A lysine set among aspartates marks the site on the bacterial ribosomal subunit interface protein that is addressed here with an antibody Fv. Beside it lies a nonpolar patch, bordered by acidic loops and histidine-bearing helices.

Target sequence: MIIQVNTDSSIENDDSLTAHVESVVEKALGRFSEKITRVEVHLHDENAHKPGDHDKRCVLEVRLAGLQPQAVTEHADTAHKSIAGACDKMKSLLDSLLGRLNKH

Starting Fv: VH: QVQLVQSGAEVKKPGSSVKVSCKASGGSFSKHYIHWVRQAPGQGLEWIGRIAIRRDRTNYNQKFKGRATITADKSTSTAYMELSSLRSEDTAVYYCARDYNSFGDDIEYWGQGTLVTVSS VL: QIQLTQSPSSLSASVGDRVTITCSASSSEDLIYWYQQKPGKAPKAWIYYTSHLASGVPSRFSGSGSGTDYTLTISSLQPEDFATYYCQQFDNNVLTFGGGTKVEIK

A model of the two together, with the target as the first chain:
């Protein structure tokens, strides 16, 4: 599966961040790799704050072969926590979606 | 290449204030966080706080609540840390430091340090 | 607020020895950072994201761990590795350092 890491124009990407994000995504979603054609990771540092100062946001979009794309959003106090939380949400979503398809 | 150049050493009396400057070059100043970290002689590293330059938003170690003020001037690419009501235990080397990936949870580049001595 | 406990606080070892430094967190998500500091110098970034070596760090260094327990390991200690090593974590908008581990070469 292809993993693309995107940041908004106010954020610098680097090789170590990209490598870390790719590792986290592969660990969480790698068992779905036969169905996933592309994973897009969108990282943001927001101006508006949620309660508790969770100003980092990850939008994780997964493109599936022959199915509608799936997307989840997670907020956290660090980019890395937002990525991990988004991956957990997507894993649960894909377990449910693909598990139901396999039963039928 | 990113460089952080700090103002020179200072000697202060108890009860006074100090303001240390940190001028950044060689990078995208406004996209980053600047941290302030101090180290008392023979001691470990102690985080004072940080500023998100783009948003002018600060977070502080609770230990320094009410005494530390971190600011930045985008036009000069300079961050400042002011510590008030100085005591002898505030004698330390004060570092400014910049994150790498613009998320403010790590540190990559450190200034040379500014020795602040508080003595009567 | 997270507390980071490093151990040992200091150690002495011979060139070629395997050295392990530990960092225990009171709470964590899967990341820790390590810094090296030599006397009279500013710290340097050493390990990011628990296990990723910073640019220019020799491959004899490694980092591992998860949850609350993390390690920095030097597989074969060299004279230039004399330094103090700090772990660091970030949580709830607070950056926390460990107390440091001083490595001395005999």
């Amino acid at each position: 599966m292809i993993i693309q890491v995107n940041t908004d124009s106010s954020i610098e990407n680097d090789d170590s961040l990209t490598a870390h994000v790719e590792s986290v995504v592969e660990k969480a979603l790698g068992r779905f790799s036969e169905k996933i054609t592309r994973v897009e990771v969108h990282l943001h540092d927001e101006n508006a704050h949620k309660p508790g100062d969770h100003d980092k946001r990850c939008v994780l979009e997964v493109r599936l072969a022959g199915l509608q794309p799936q997307a989840v959003t997670e907020h956290a106090d660090t980019a890395h926590k937002s990525i991990a939380g988004a991956c957990d949400k997507m894993k649960s979503l894909l377990d449910s979606l693909l598990g139901r398809l396999n039963k039928h | 290449q990113v460089q952080l150049v700090q103002s020179g050493a200072e000697v202060k009396k108890p009860g006074s204030s100090v303001k240390v400057s940190c001028k950044a070059s060689g990078g995208s100043f406004s996209k980053h966080y600047i941290h302030w970290v101090r180290q008392a002689p023979g001691q470990g590293l102690e985080w004072i706080g940080r500023i998100a330059i783009r948003r002018d938003r600060t977070n502080y170690n609770q230990k320094f609540k009410g005494r530390a003020t971190i600011t930045a001037d985008k036009s000069t690419s300079t961050a400042y840390m002011e510590l008030s009501s100085l005591r002898s235990e505030d004698t330390a080397v004060y570092y400014c430091a910049r994150d790498y990936n613009s998320f403010g949870d790590d540190i990559e580049y450190w200034g040379q340090g500014t020795l602040v001595t508080v003595s009567s | 607020q997270i507390q980071l406990t490093q151990s040992p606080s200091s150690l002495s070892a011979s060139v070629g020895d395997r050295v392990t430094i530990t960092c225990s967190a009171s709470s964590s998500e899967d990341l820790i950072y390590w810094y090296q500091q030599k006397p009279g110098k500013a710290p340097k970034a050493w390990i990011y994201y628990t296990s990723h070596l910073a640019s220019g760090v020799p491959s004899r260094f490694s980092g591992s761990g998860s949850g609350t327990d993390y390690t920095l390991t030097i597989s074969s200690l060299q004279p230039e590795d004399f330094a103090t090593y700090y772990c660091q974590q970030f949580d709830n908008n607070v950056l926390t350092f460990g107390g440091g581990t001083k490595v001395e070469i005999k």

All structures, and all judgments of whether binding rises, falls or holds, come from computation rather than measurement. Numbering runs sequentially along each chain and follows no antibody scheme. Binder residues carry the prefix VH or VL, and unprefixed residues belong to the target.

In the starting model, the first lead, VH Phe103 of CDR-H3 rests against that lysine, Lys56, and the nonpolar Ile11, Leu17, Leu43 and Ala79. CDR-H2 arginines pair with Asp45, Asp53 and Asp55, CDR-H1 meets the loop from Ser9 to Glu12, and VL covers the helices bearing His20 and His80.

Taken on its own, VL Tyr33→His appears to be binding-neutral in the prediction. Neither side chain at this CDR-L1 position keeps a steady contact with the target, which may be why a smaller, more polar ring matters little. The starting Fv remains the current lead.

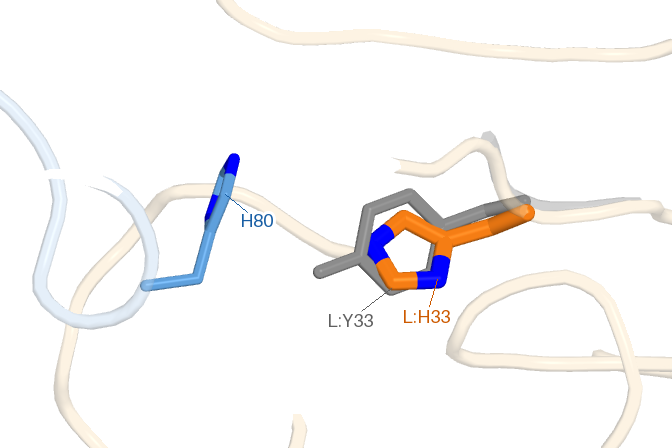
VL Tyr33→His is shown near His80, with the old side chain in gray, the new one in orange and target residues in blue. Here and below, any dashes link polar atoms that lie close in one sampled model; the discussion ignores those that don't recur across predictions.

The design combining VH Ser102→Gly, VL Glu29→Asp and VL Leu31→Pro is classified as strongly reducing predicted affinity. In the current lead, VH Ser102 touches Ile11 and hydrogen-bonds to the Glu12 backbone, VL Glu29 lies against Lys81, and VL Leu31 covers His20 and His80. The variant cannot be placed reliably. Glycine may loosen CDR-H3 and proline may distort CDR-L1, but the effects are not separable.

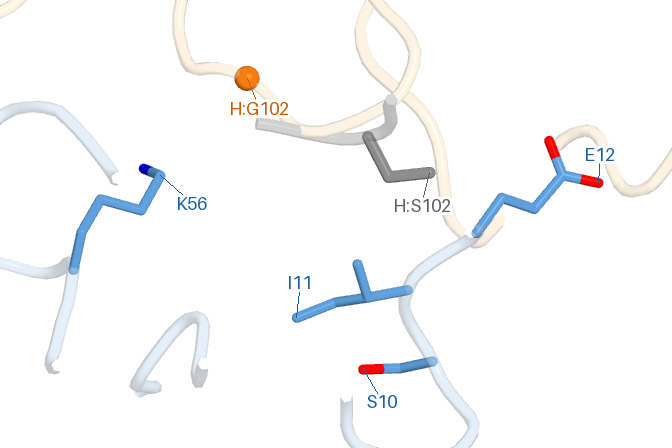
VH Ser102→Gly is shown with Ser10, Ile11, Glu12 and Lys56, the variant superposed on the earlier pose.

The VL Tyr49→Leu variant is predicted to engage the target far less strongly than the current lead does. This CDR-L2 tyrosine spans Ser16, Leu17 and His20, whereas the leucine design finds no dependable binding mode. A broad, flat ring probably covers this helical face in a way that a branched aliphatic group cannot.

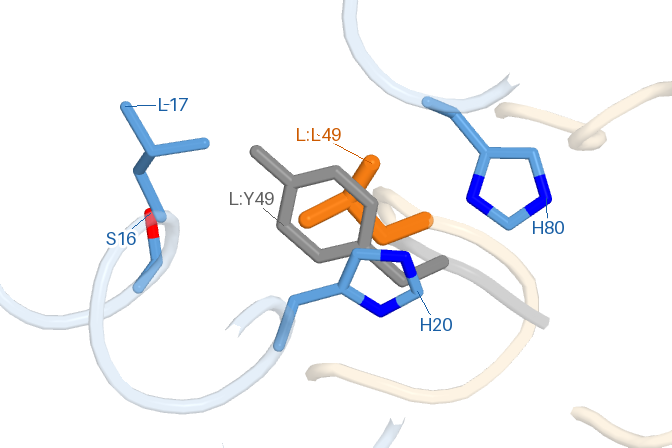
VL Tyr49→Leu is shown with Ser16, Leu17, His20 and His80.

VH Asn59→Lys is expected to leave the Fv much less able to bind. The asparagine, in CDR-H2, has no persistent target contact, and the variant yields no trustworthy complex, so contacts do not explain the loss. Another positive charge might unsettle a loop already rich in arginine.

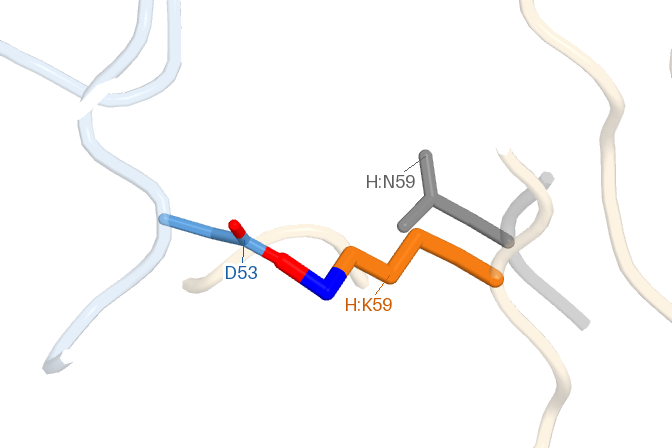
VH Asn59→Lys is shown with Asp53.

The computed outcome of VH Tyr100→Leu is no real change in binding. The CDR-H3 tyrosine lies against Asp14, while leucine only grazes Asp14 and Ser16. Ring packing against this polar edge therefore seems to contribute little. The substitution is not carried forward.

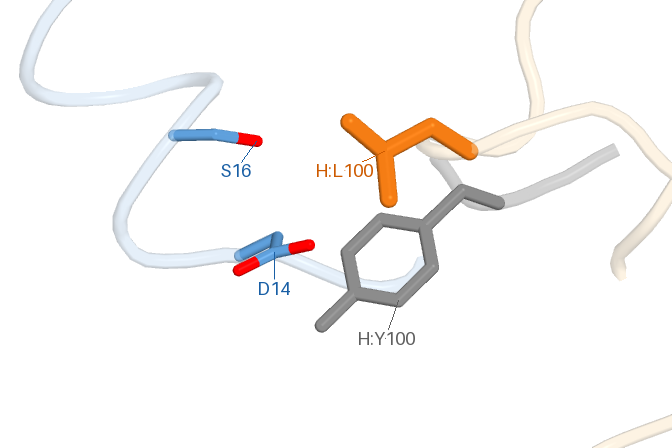
VH Tyr100→Leu is shown with Asp14 and Ser16.

Taken together, VH Arg55→Lys, VH Ser102→Gly and VH Phe103→Leu appear to disfavor modelled binding severely. They alter the arginine that pairs with Asp45 and Asp55, the serine that holds the Glu12 backbone, and the ring on the nonpolar patch. No credible pose emerges, so the new contacts are unknown. The glycine is shared with an earlier unfavorable combination, which makes it a suspect without isolating it.

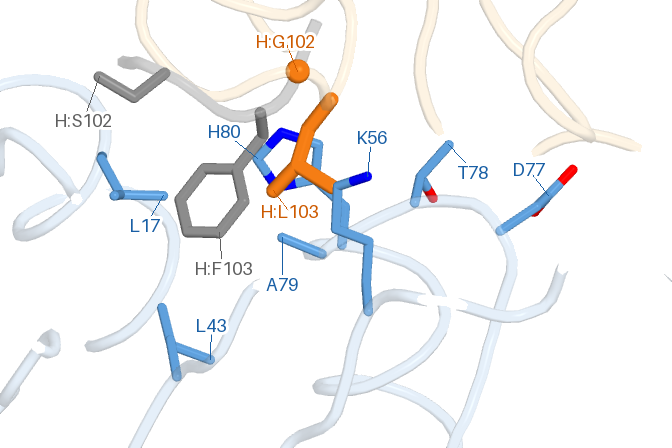
VH Phe103→Leu and VH Ser102→Gly are superposed on the earlier pose, near Leu17, Leu43, Lys56 and Ala79.

The design combining VH Phe103→Leu, VL Glu29→Asp and VL Leu31→Val is classified as strongly enhancing predicted affinity, and it becomes the current lead. VH Leu103 keeps the contacts with Ile11, Leu17, Lys56 and Ala79 but no longer reaches Leu43. In CDR-L1, VL Asp29 exchanges packing against Lys81 for a hydrogen bond to His80, and VL Val31 touches His80 without His20.

Elsewhere, hydrogen bonds form from VH Tyr100 to Asp14, between the backbones of VH Asn101 and Glu12, and from the VL Phe90 backbone to Lys81. VH Arg50 no longer sits close to the like-charged Lys56, although some packing against Ser10 and Ile11 is lost. All three new side chains are smaller and may let the loops settle more favorably, but the credit belongs to the set.

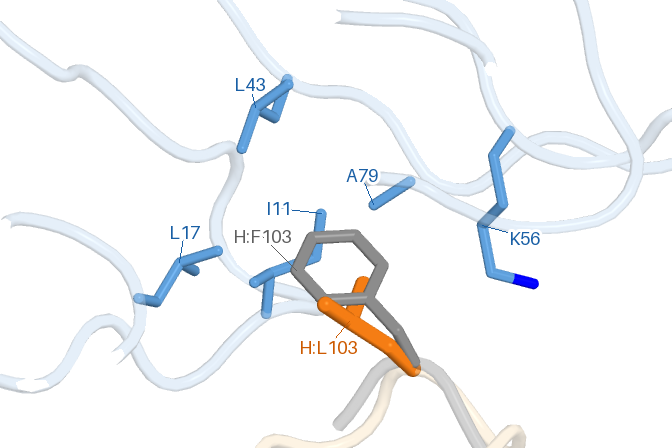
VH Phe103→Leu is shown with Ile11, Leu17, Leu43, Lys56 and Ala79.

The VH Ser102→Phe variant is predicted to engage the target less strongly than the current lead does. The serine now only brushes Ser10, Ile11, Glu12 and Asp45. Phenylalanine packs against Ser10, Ile11 and Glu12, but the hydrogen bonds from VH Ser28 and VH His32 to Glu12 disappear. Added nonpolar bulk seems a poor exchange for the polar partners of a carboxylate.

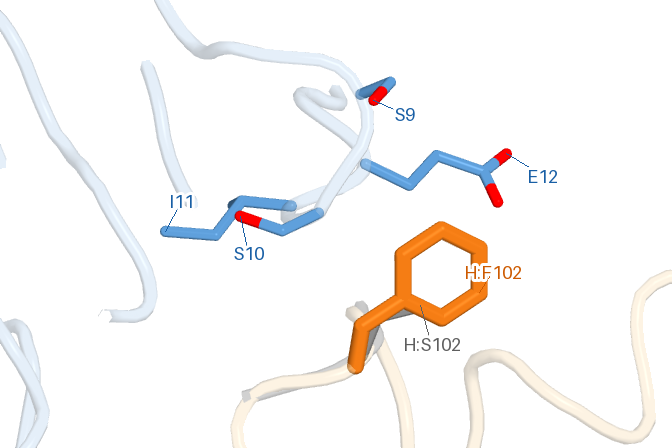
VH Ser102→Phe is shown with Ser9, Ser10, Ile11 and Glu12.

VH Tyr33→Ser, VH Asn101→Gly and VH Ser102→Glu are together expected to leave the Fv much less able to bind. In the current lead, VH Tyr33 hydrogen-bonds to Asp45 and Lys56, and VH Asn101 pairs with the Glu12 backbone. The placement of the variant is uncertain. Serine is probably too short to replace the tyrosine, glycine adds flexibility, and glutamate may be repelled by Glu12 and Asp45.

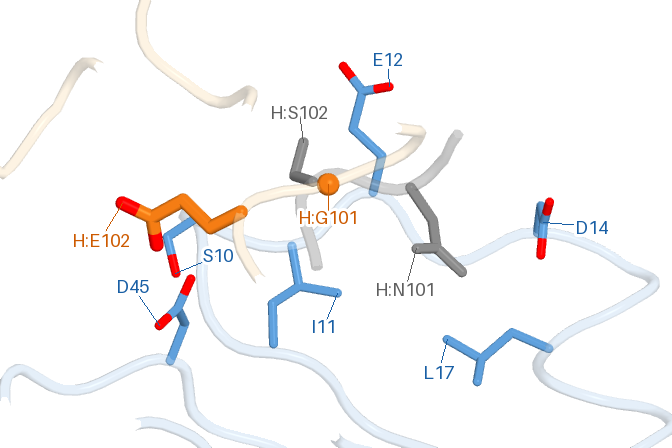
VH Ser102→Glu and VH Asn101→Gly are superposed on the earlier pose, near Ile11, Glu12, Asp14 and Asp45.

The computed outcome of VH Lys31→Arg, VH Leu103→Phe and VL Val31→Leu is a large loss of binding. The CDR-H1 arginine preserves the hydrogen bond to the Ser9 backbone and adds contact with Glu12. The restored phenylalanine regains Leu43 but leaves Lys56, and the restored leucine regains His20. However, VH Ser28 and VH Asn101 lose their hydrogen bonds to Glu12, as does VH Asp105 to His80. This fits the idea that smaller side chains seat the loops better, though the arginine may share the blame.

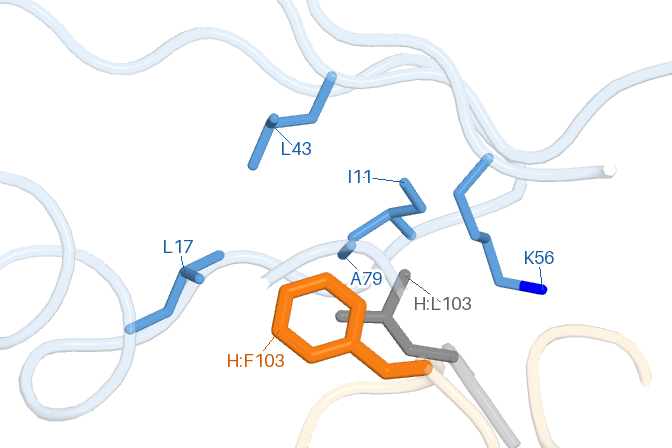
VH Leu103→Phe is shown with Ile11, Leu17, Leu43, Lys56 and Ala79.

Taken on its own, VH Leu103→Asp appears to disfavor modelled binding. Aspartate lies against Thr78 and Ala79 and hydrogen-bonds to the Ala79 backbone, abandoning Ile11, Leu17 and Lys56. A new salt bridge between VH Lys31 and Glu12 does not make up the difference. The likely cost is that a carboxylate cannot supply the nonpolar cover this patch prefers.

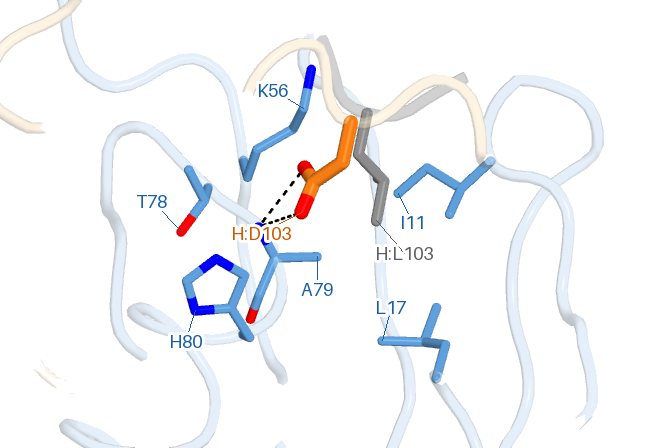
VH Leu103→Asp is shown with Ile11, Leu17, Lys56, Thr78 and Ala79.

The design combining VH Tyr100→Thr, VH Asp105→Gly and VL Tyr49→Glu is classified as strongly reducing predicted affinity. Threonine retains a hydrogen bond to Asp14, but glycine gives up the CDR-H3 aspartate's contacts with Thr78 and His80. Glutamate hydrogen-bonds to His20 while losing Leu17, and VH Leu103 parts from Ile11. New hydrogen bonds from VH Asn101 apparently cannot offset the thinner packing, although no single cause is established.

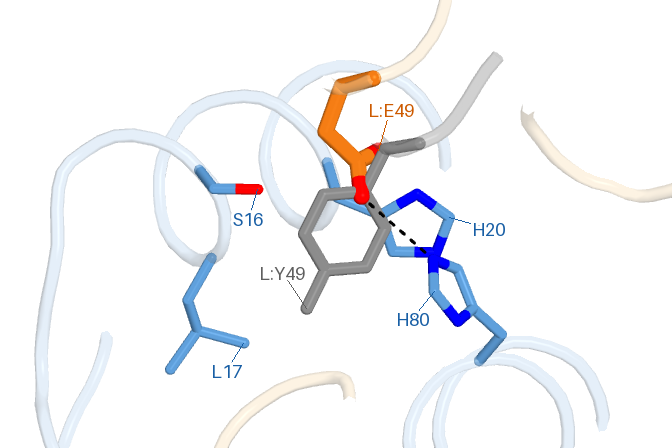
VL Tyr49→Glu is shown with Ser16, Leu17, His20 and His80.

The variant bearing VH Tyr33→Trp, VL Tyr49→Phe and VL Asn92→Trp is predicted to engage the target far less strongly than the current lead does. VH Trp33 loses the hydrogen bonds to Asp45 and Lys56, and VL Phe49 keeps Leu17 and His20 but not Ser16. In CDR-L3, VL Trp92 retains its backbone bond to Asp77 and also touches Gly52. Removal of the tyrosine hydroxyls is a plausible cause, as is the bulk of the tryptophans.

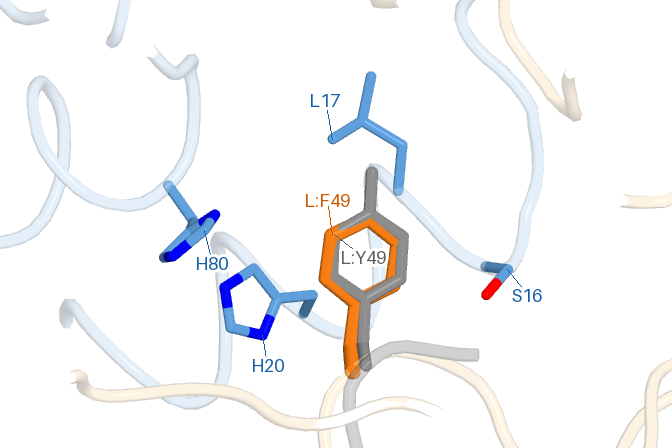
VL Tyr49→Phe is shown with Ser16, Leu17, His20 and His80.

VH Asn101→Asp is expected to leave the Fv less able to bind. Its backbone pairing with Glu12 survives, but VH Ser28 releases Glu12, VH Asp105 leaves Thr78, and VL Phe90 loses its bond to Lys81, while some packing is gained elsewhere. Because the shape hardly changes, the penalty probably arises from placing negative charge near Glu12 and Asp14.

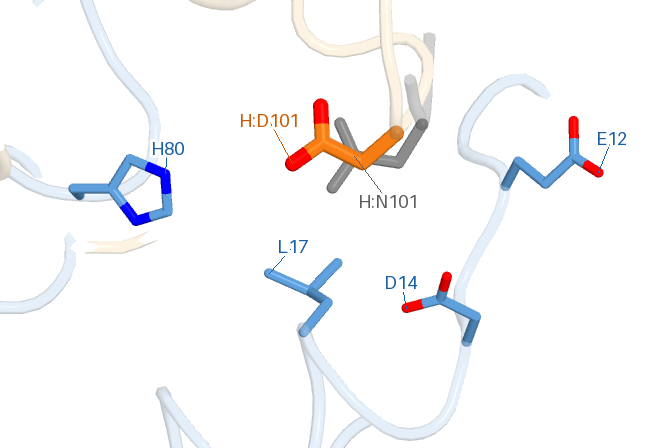
VH Asn101→Asp is shown with Glu12, Asp14, Leu17 and His80.

The computed outcome of VH His32→Tyr, VH Asp105→Glu and VL His52→Ile is a large loss of binding. In the current lead, VH His32 hydrogen-bonds to Glu12, VH Asp105 engages Thr78 and His80, and VL His52 touches Ala19. None of the replacements holds a steady contact, and the Fv shifts on the target. The longer VH side chains may no longer fit the original hydrogen-bond geometry.

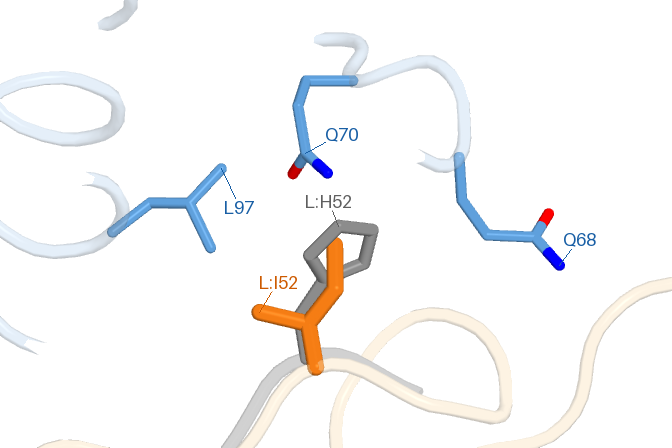
VL His52→Ile is shown with Gln68, Gln70 and Leu97, the earlier binder superposed on the new pose.

Taken on its own, VH Arg55→Lys appears to favor modelled binding, and this design becomes the current lead. The arginine forms a salt bridge and a backbone hydrogen bond with Asp45 and lies along Glu46 and Asn47. Lysine bridges Asp45 and Asp55 and bonds to the Glu46 backbone, despite approaching Lys56. Its compact charged group may fit better between the carboxylates, though arginine makes similar contacts in the starting model, so the explanation is incomplete.

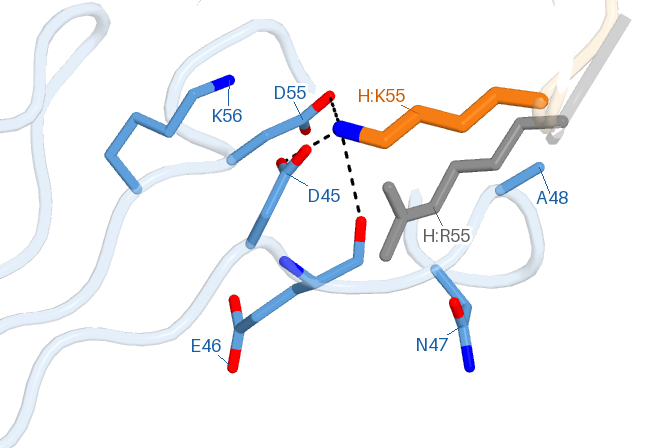
VH Arg55→Lys is shown with Asp45, Glu46, Asn47, Asp55 and Lys56.

The VL His52→Ile design is classified as neutral for predicted affinity and is not adopted. In the current lead, this CDR-L2 histidine touches Ser16, and isoleucine extends the contact to Ala19 and His20 without evident benefit. The result suggests that the earlier loss involving this substitution owes more to its VH partners.

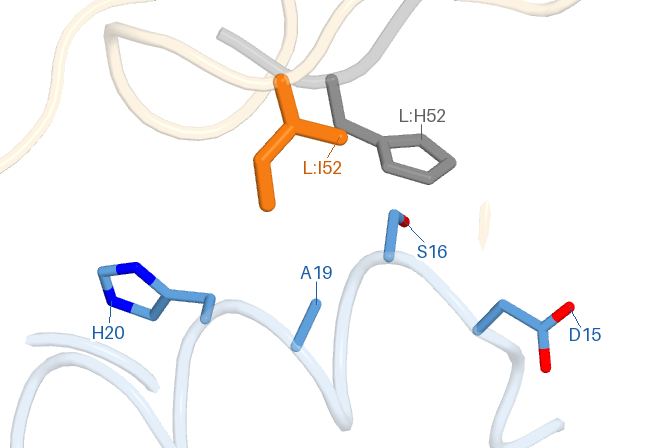
VL His52→Ile is shown with Asp15, Ser16, Ala19 and His20.

The best design overall carries VH Arg55→Lys, VH Phe103→Leu, VL Glu29→Asp and VL Leu31→Val. Its interface is modelled with confidence, and it is predicted to bind far better than the starting Fv.

Final Fv: VH: QVQLVQSGAEVKKPGSSVKVSCKASGGSFSKHYIHWVRQAPGQGLEWIGRIAIRKDRTNYNQKFKGRATITADKSTSTAYMELSSLRSEDTAVYYCARDYNSLGDDIEYWGQGTLVTVSS VL: QIQLTQSPSSLSASVGDRVTITCSASSSDDVIYWYQQKPGKAPKAWIYYTSHLASGVPSRFSGSGSGTDYTLTISSLQPEDFATYYCQQFDNNVLTFGGGTKVEIK

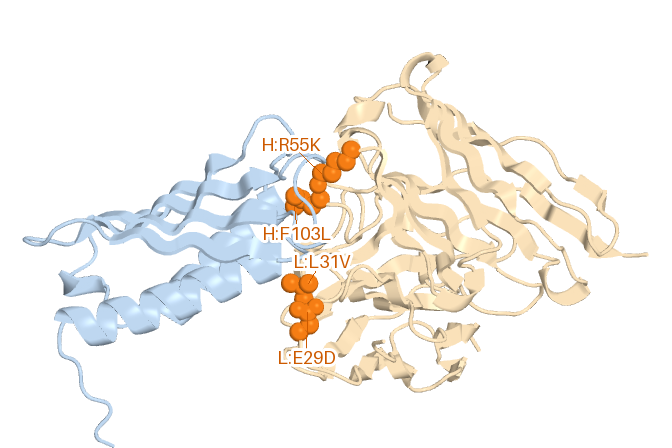
The final complex is shown with the target in pale blue, the Fv in pale orange and the substituted side chains as orange spheres.

Against this target, the predictions favor a moderately sized nonpolar center surrounded by well-placed polar groups. VH Leu103 covers Ile11, Leu17 and Ala79 and does best in company with the short VL Asp29 and VL Val31 at His80. The acidic region around Asp45 and Asp55 suits positive charge, supplied by VH Lys55 and VH Arg57. Tyrosine is preferred at VL position 49, against the Ser16 to His20 helix, and probably at VH position 33, beside Lys56. The hydrogen bonds to Glu12 from VH Ser28, VH His32 and the VH Asn101 backbone appear worth preserving, as does that from VH Asp105 to His80.

The predictions disfavor acidic residues at VH positions 101 and 103, a bulky ring at VH position 102 and lysine at VH position 59. Glycine in CDR-H3 is also suspect, although it is introduced only in combinations. VH position 100 and VL position 52 tolerate aliphatic replacements without gain, and extra packing generally fares poorly when it costs the surrounding hydrogen bonds.